# Side-chain edits in a minibinder against the TIR-like domain protein ThsB

The target was the Thoeris protein ThsB, a TIR-like domain-containing protein from unclassified Theionarchaea.

Target sequence: MLDPLKRLFGKEDPHKKKIYMVQPSILYHTSTERKCKSYLKDYFDAGKIHTPLDFRRKPRSFFEQLIAESDIIVGVIVKDVYTYPVWQDLEYAQSLRKPFFTLRVVKMGIRKVDLFLLEGIVDFEKLTWEETQLLYMEIQKKQAGFPLLFGRPPEY

Starting binder sequence: SEEEYEELEALSRLLIEAARRAGREEHVRILQEQWAYFREFVARMRALGDDEEVEEALRRQFDIQYAALDNYPGYEEILRQ

In silico complex, binder last:
């Protein structure tokens, strides 16, 4: 019987890297998320990049197995902090001695970013769950208050 | 769609109640404020006629709220009531 994770990776070219990209939830369905996935696909010559969005309502053990089965783990950061889910997954990857990276997103404009790939966990602040939610609340507050005249607000 | 928005509102109430039953009053306040800001954001994007941004925001908020339920493992008991 095929392992559910083998179904997710088993249709990909076996010569392509299997990447799991964990990201702040505030980036779900944003152009920033799409840029991050495109960057990693090109940089690592990867097949499909899996994210937490692909696996709704899965238990922690599923994600631990996903990390174990992936070739490379990437944690995305915005505002130079590790949100709680990102650093949780990176620590687990570290405990398994998996190759893992930080993808640093730097804001260059309202919807323009530069991306910097860094090896391992770097010396940025690690947020608790509560601090992560407060960060999201401040981002959402700024988005809600963004002037209508200027169109779409920043994604973070 | 209005159906998706109503589902999100119900999920927000579930999340808030789960946090309240867990004794996490600071989480309750945060979750209530997050929902209020999300509601205002959707209204603003609708005023602009930006249907694509509204749909992306609805999908994003679903994923945010479902992920947050993992912090309150007793939430399933609320659903059975």
């Amino acid at each position: 019987m095929l392992d559910p994770l083998k179904r997710l990776f088993g249709k990909e070219d076996p010569h392509k890297k299997k990447i799991y990209m964990v990201q702040p939830s505030i980036l779900y369905h944003t152009s920033t998320e799409r840029k991050c996935k495109s960057y990693l696909k090109d940089y690592f010559d990867a097949g499909k990049i899996h994210t937490p969005l692909d696996f709704r309502r899965k238990p922690r053990s599923f994600f631990e197995q996903l990390i174990a089965e992936s070739d490379i783990i990437v944690g995305v950061i915005v505002k130079d902090v590790y949100t709680y889910p990102v650093w949780q997954d990176l620590e687990y990857a570290q405990s398994l001695r998996k190759p893992f990276f930080t993808l640093r997103v730097v804001k260059m404009g309202i919807r323009k970013v530069d991306l910097f790939l860094l090896e391992g966990i770097v010396d940025f602040e690690k947020l608790t769950w509560e601090e992560t939610q407060l960060l999201y609340m401040e981002i959402q507050k700024k988005q809600a208050g963004f002037p209508l005249l200027f169109g779409r607000p920043p994604e973070y | 769609s209005e159906e998706e928005y109503e589902e999100l509102e119900a999920l927000s109430r579930l999340l808030i109640e789960a946090a309240r039953r867990a004794g996490r009053e600071e989480h309750v306040r945060i979750l209530q404020e997050q929902w209020a800001y999300f509601r205002e954001f959707v209204a603003r994007m609708r005023a602009l006629g930006d249907d694509e941004e509204v749909e992306e925001a609805l999908r994003r908020q679903f994923d945010i709220q479902y992920a947050a339920l993992d912090n309150y493992p007793g939430y399933e008991e609320i659903l059975r009531q």

All structures and outcomes here reflect how a computational model saw the interface, and none was measured in a laboratory.

## Contacts along binder helices 2 and 3

The first variant was E33L+Q34D+N71F. In the starting binder, E33 and Q34 lay against target M137, Q34 hydrogen-bonded to target Q133, and N71 to target W129. The modelled interface deteriorated sharply, and no reliable pose emerged. Lost hydrogen bonds may have contributed, but no single edit could be blamed.

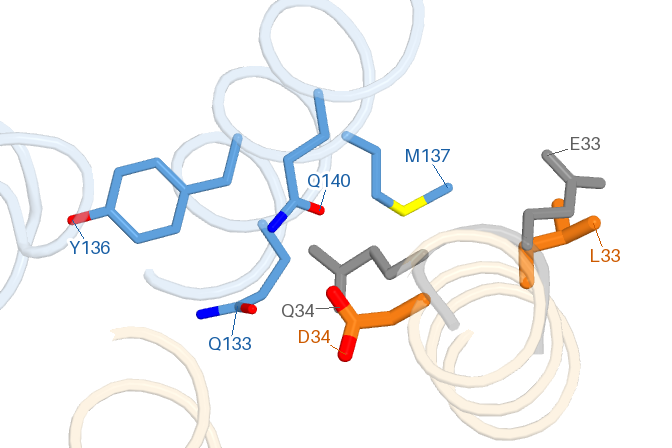
Q34D and E33L near target Q133, Y136, M137 and Q140, with old side chains gray, new ones orange and target residues blue. The close-ups each come from a single predicted structure, whose polar contacts are dashed; the text counts only contacts that most of the models share.

I30T changed a helix 2 residue that rested on target Q133 and L134. This variant was predicted to bind more weakly. T30 only grazed those residues and M137, and binder Q34 lost a hydrogen bond to Q133. The smaller, more polar threonine probably covered this patch less well.

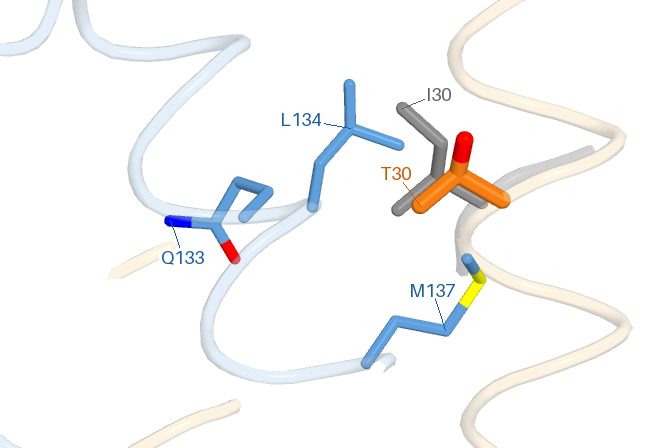
I30T with target Q133, L134 and M137.

N71D replaced the helix 3 amide that touched and hydrogen-bonded to target W129. The modelled interface deteriorated. Aspartate kept both interactions, so the contacts did not explain the result, although a negative charge may be costly to shield from water beside the indole ring.

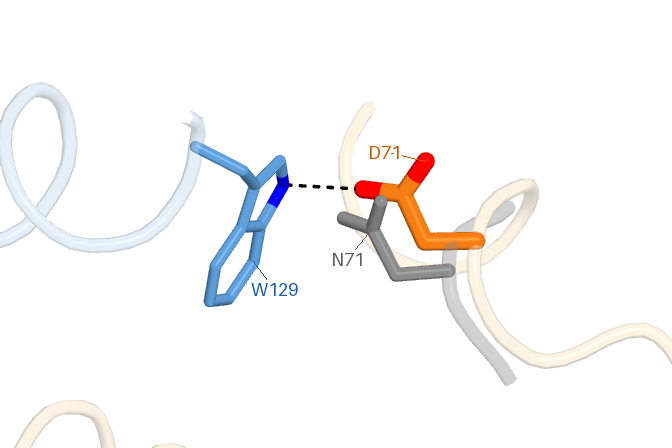
N71D beside target W129.

In E33S+R44V+R60Y, the edits replaced binder E33 on target M137, R44 on target A144 and L148, and R60 on target I26, Y28 and T30. Predicted binding was much weaker. The model found no dependable pose, leaving the individual effects unresolved.

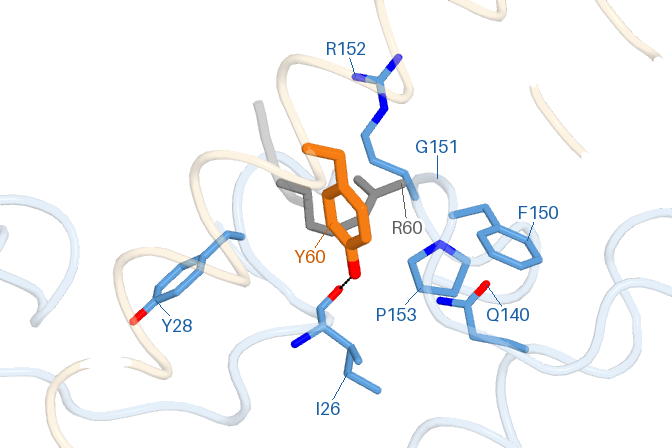
R60Y with target I26, Y28, Q140, F150, G151, R152 and P153.

Y37F removed the hydroxyl from a helix 2 ring lying against target M137, Q140, K141 and A144. The modelled interface was essentially unchanged, and the starting design remained the current lead. Phenylalanine touched the same residues, suggesting that the hydroxyl added little.

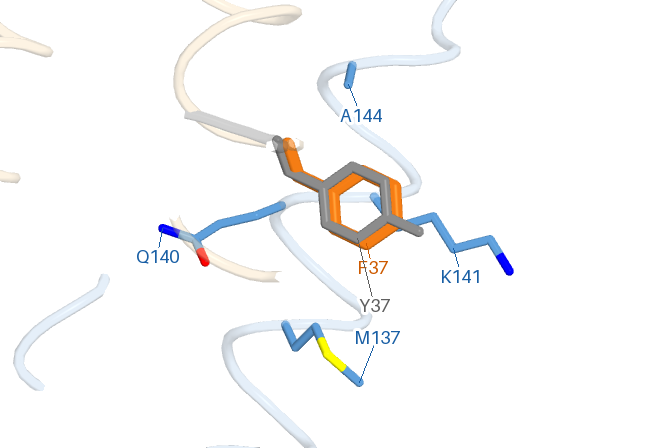
Y37F among target M137, Q140, K141 and A144.

R44V was next made alone. The helix 2 arginine had reached target A144 and L148 and hydrogen-bonded to the A144 backbone. The modelled interface deteriorated severely, with no trustworthy pose. Valine is short, lacks a side-chain hydrogen-bond donor and favors helices less, any of which could have mattered. This edit alone could account for the decline of E33S+R44V+R60Y.

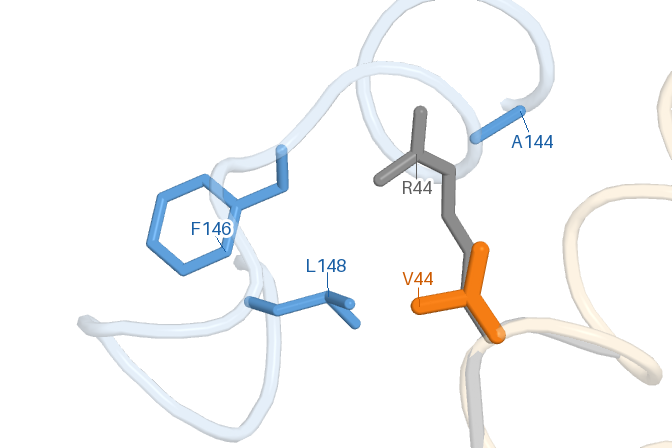
R44V laid onto the earlier design's pose, with target A144, F146 and L148.

F41M+M45Q+R60G altered binder F41 and M45, which both contacted target P153, together with R60, which hydrogen-bonded to the backbone of target Y28. The variant was predicted to bind far more weakly and could not be placed with confidence. Reduced nonpolar contact and a flexible glycine within helix 3 were both plausible causes.

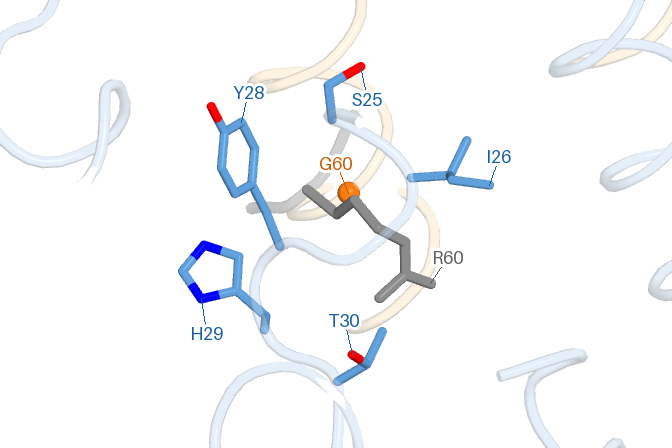
R60G with target S25, I26, Y28, H29 and T30.

I64Q put an amide on helix 3 where isoleucine had sat against target S25 and I26. The modelled interface improved greatly, and the variant became the current lead. Q64 stayed against S25 and formed a hydrogen bond to it, while binder Q61 lost its bond to target Q140. Glutamine probably satisfied a polar group that isoleucine could only cover.

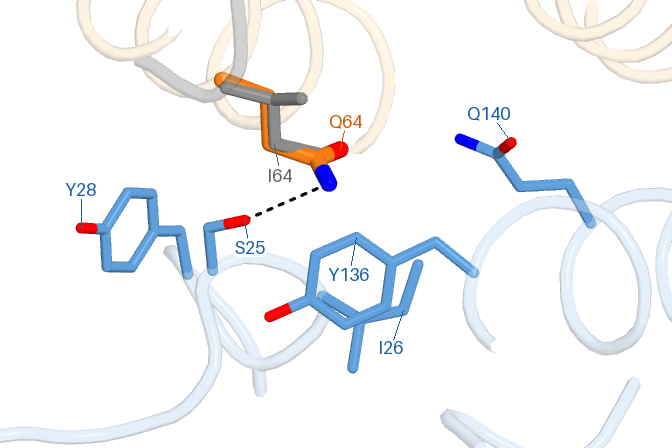
I64Q with target S25, I26, Y28, Y136 and Q140.

## The region around target R152

E53P, made on the I64Q lead, replaced a glutamate early in helix 3 that formed salt bridges with target R111 and R152. Much weaker binding was predicted. Proline still touched R152 but made neither bridge, and new contacts elsewhere did not compensate. The lost charge pairing was a likely cause, perhaps compounded by proline's constraint on the backbone.

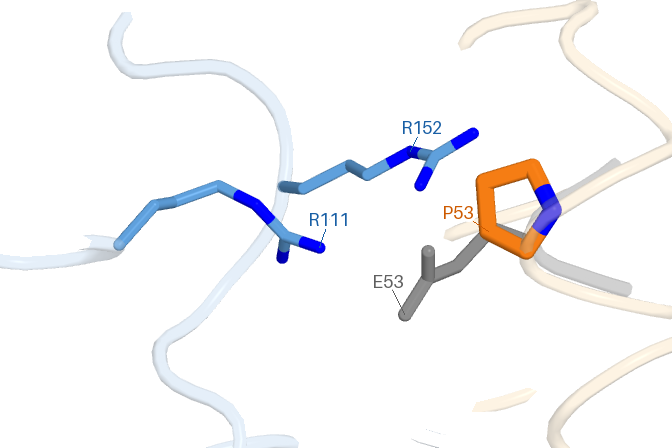
E53P with target R111 and R152.

Q34M+R44H+Q61E changed binder Q34, hydrogen-bonded to target Q133; R44, bonded to the backbone of target A144 and F146; and Q61, which just brushed target Q140. The modelled interface deteriorated markedly. H44 bonded instead to the G151 backbone and E61 to Q140, but M34 retained only the M137 contact, and binder E52 lost its salt bridge to R152. The new bonds apparently did not offset the losses.

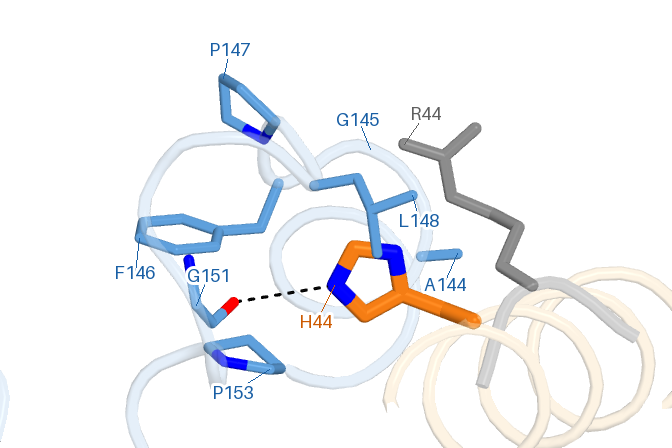
R44H with target A144, G145, F146, P147, L148, G151 and P153.

## The region around target W129 and E130

In E26R+H27T+N71H, binder E26 had no consistent target contact, H27 lay against target W129 and E130 and hydrogen-bonded to E130, and N71 touched W129. The variant was predicted to bind more tightly and was carried forward as the current lead. T27 kept the E130 bond, R26 skimmed target E131 and L134, and H71 met target P85.

The pose also shifted. Binder I30 reached W129, and E4 and E7 on helix 1 formed salt bridges with target R56 and R57, respectively, while binder Y37 and E40 lost contacts. The gain may have come from this repositioning and could not be assigned to one edit.

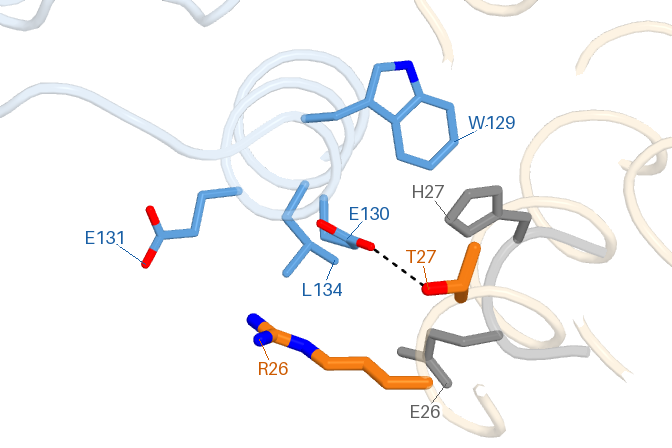
H27T and E26R with target W129, E130, E131 and L134.

T27M then replaced the helix 2 threonine hydrogen-bonded to target E130. The modelled interface deteriorated substantially. Methionine contacted W129, E130 and Q133 without that bond, and both helix 1 salt bridges and the I30 contact with W129 disappeared. A small polar side chain seemed to suit this pose better than a long nonpolar one.

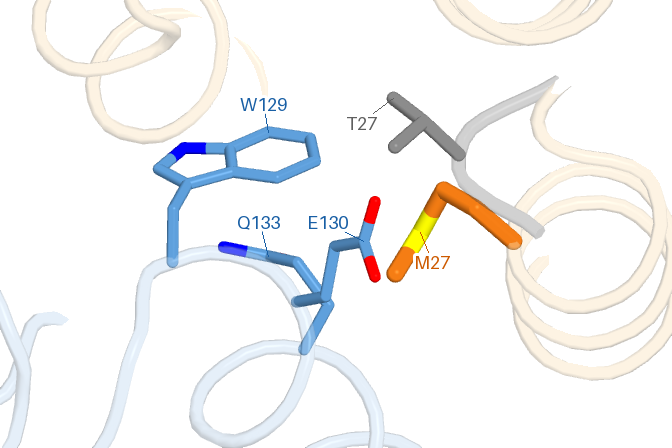
T27M with target W129, E130 and Q133.

## The face bearing target Y28, H29, R56 and R57

R60S shortened a helix 3 residue that now rested on target H29. Predicted binding stayed about the same, and the current lead was kept. Serine retained the H29 contact and hydrogen-bonded to the Y28 backbone, perhaps balancing the loss of binder Q64's bonds to the S25 and I26 backbone.

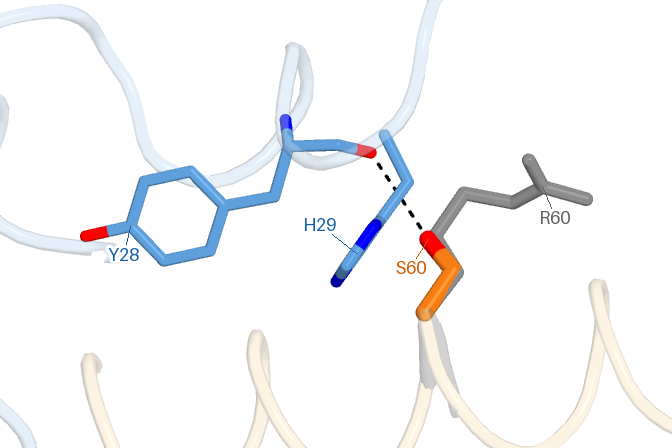
R60S with target Y28 and H29.

L11D+I30E+E76D involved binder L11, marginally in contact with target R57; I30, set against target W129, E130, Q133 and L134; and E76, which touched target P59 and bonded to the backbone of target R60. This combination was predicted to bind much more weakly. In a shifted pose, D76 kept its contacts and D11 paired with R57, but binder D70 lost its own bridge to R57. E30 touched only L134 and M137. A charge at this partly nonpolar patch was a plausible cause, consistent with I30T, though it was not tested alone.

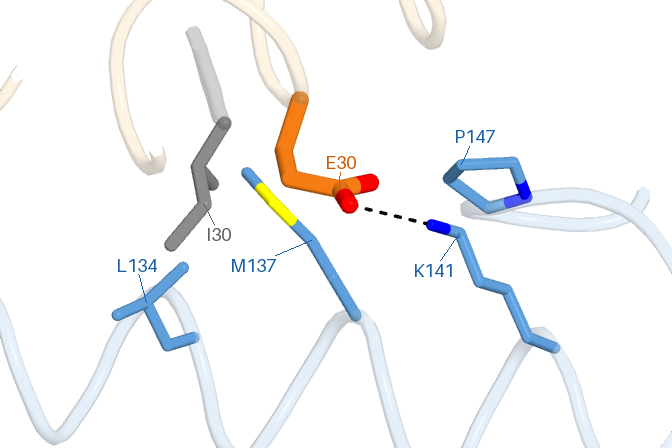
I30E with target L134, M137, K141 and P147, the old binder laid onto the new pose.

D70E lengthened a helix 3 residue that formed a salt bridge with target R57 and hydrogen-bonded to its backbone. The modelled interface improved, making this variant the current lead. E70 made only slight contact with R57, and binder Y75 also lost a hydrogen bond to that residue, so the contacts offered no explanation. Glutamate's greater preference for helices may have helped.

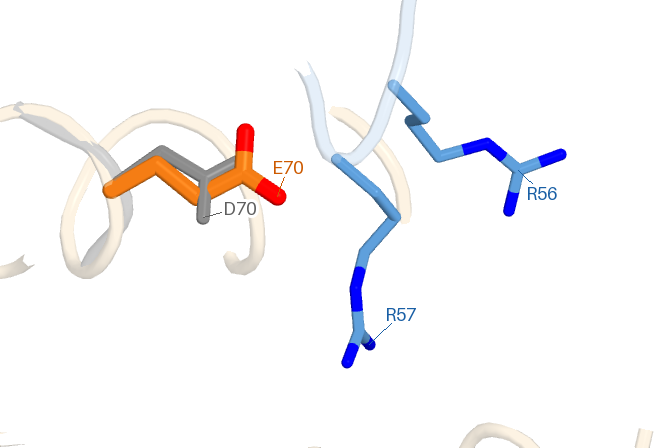
D70E with target R56 and R57.

R60E reversed the charge of the binder residue lying against target Y28 and H29. The modelled interface deteriorated steeply, and no credible pose was obtained. Because serine had been tolerated, the added negative charge was a likelier cause than the loss of arginine, possibly through repulsion from the binder's nearby E56 and D63.

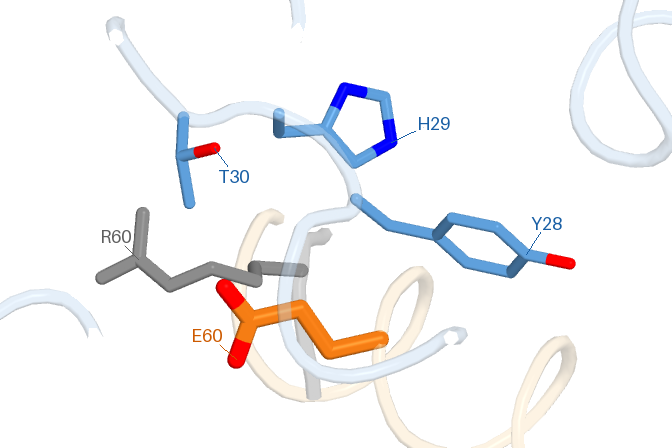
R60E laid onto the earlier design's pose, with target Y28, H29 and T30.

L11F+A67L+E76Y enlarged three binder residues: L11, which had no stable target contact; A67, which sat against target Y28; and E76, which engaged target P59 and R60. The prediction was for far weaker binding. The pose moved, L67 met target L53 and R56 instead of Y28, and neither aromatic residue held a contact. Crowding at position 67 or the loss of the E76 hydrogen bond could have been responsible.

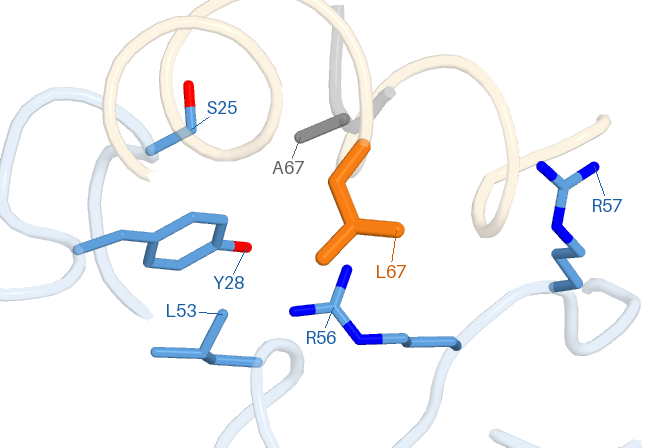
A67L with target S25, Y28, L53, R56 and R57.

E33F+Q34E+D63Y replaced binder E33 on target M137, Q34 bonded to target Q133, and D63, which bonded to target H29 and touched L53. The modelled interface deteriorated by a wide margin. F33 stayed on M137 and Y63 lay against Y28 and H29, but the pose shifted and both hydrogen bonds vanished, as did binder Q64's bond to the S25 backbone. These polar contacts may have held the helices in place.

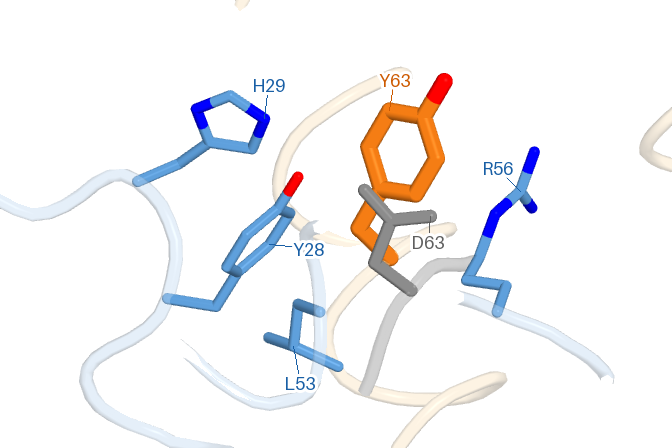
D63Y with target Y28, H29, L53 and R56.

R60T placed a small, neutral residue where the binder's arginine contacted target Y28 and H29. The modelled interface held roughly steady, and the edit was not carried forward. T60 kept the H29 contact, binder E56 gained a salt bridge with target R152, and D63 and Q64 lost some interactions. As with serine, a positive charge appeared unnecessary here.

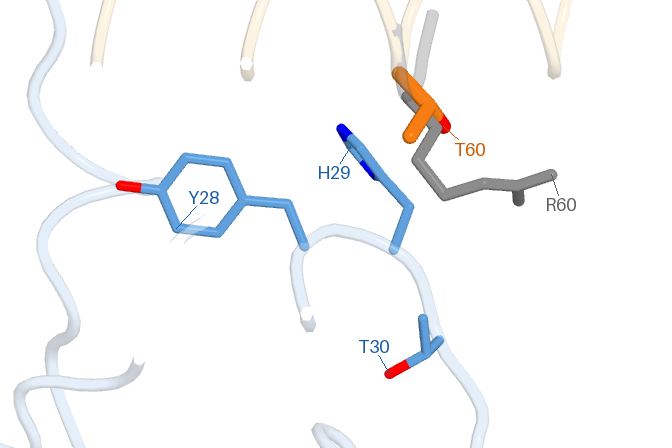
R60T with target Y28, H29 and T30.

## What the target wants from a binder

The best design carried E26R+H27T+I64Q+D70E+N71H. It had a confidently modelled interface and was predicted to bind far more tightly than the starting design.

Final binder sequence: SEEEYEELEALSRLLIEAARRAGRERTVRILQEQWAYFREFVARMRALGDDEEVEEALRRQFDQQYAALEHYPGYEEILRQ

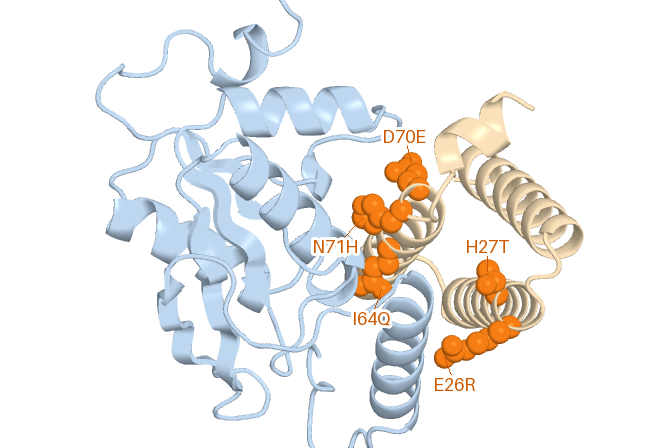
The final complex, with the target pale blue, the binder pale orange and side chains that differ from the start as orange spheres.

On helix 3, the predictions favored glutamine at binder position 64, where it hydrogen-bonded to the backbone of target S25 and I26. This was the largest gain from a single edit. Position 60 accepted arginine, serine or threonine, and position 70 favored glutamate over aspartate. D63 bonded to target H29 and A67 fitted against target Y28, although neither was edited alone.

On helix 2, the predictions favored a small polar residue at position 27 facing target E130, and a nonpolar one at position 30 against target W129, Q133 and L134. Either tyrosine or phenylalanine served at position 37. Every variant that replaced Q34, the partner of target Q133, had weaker predicted binding, though always alongside other edits. At the edges of the interface, binder E4 and E7 paired with target R56 and R57, H71 met target P85, and E76 bonded to the backbone of target R60.

The predictions argued against methionine at binder position 27, polar replacements at 30, glutamate at 60 and aspartate at 71. They also disfavored valine at 44 and proline at 53, both tested before the pose shifted. Several variants gained contacts yet were predicted to bind more weakly, so added contact alone was a poor guide.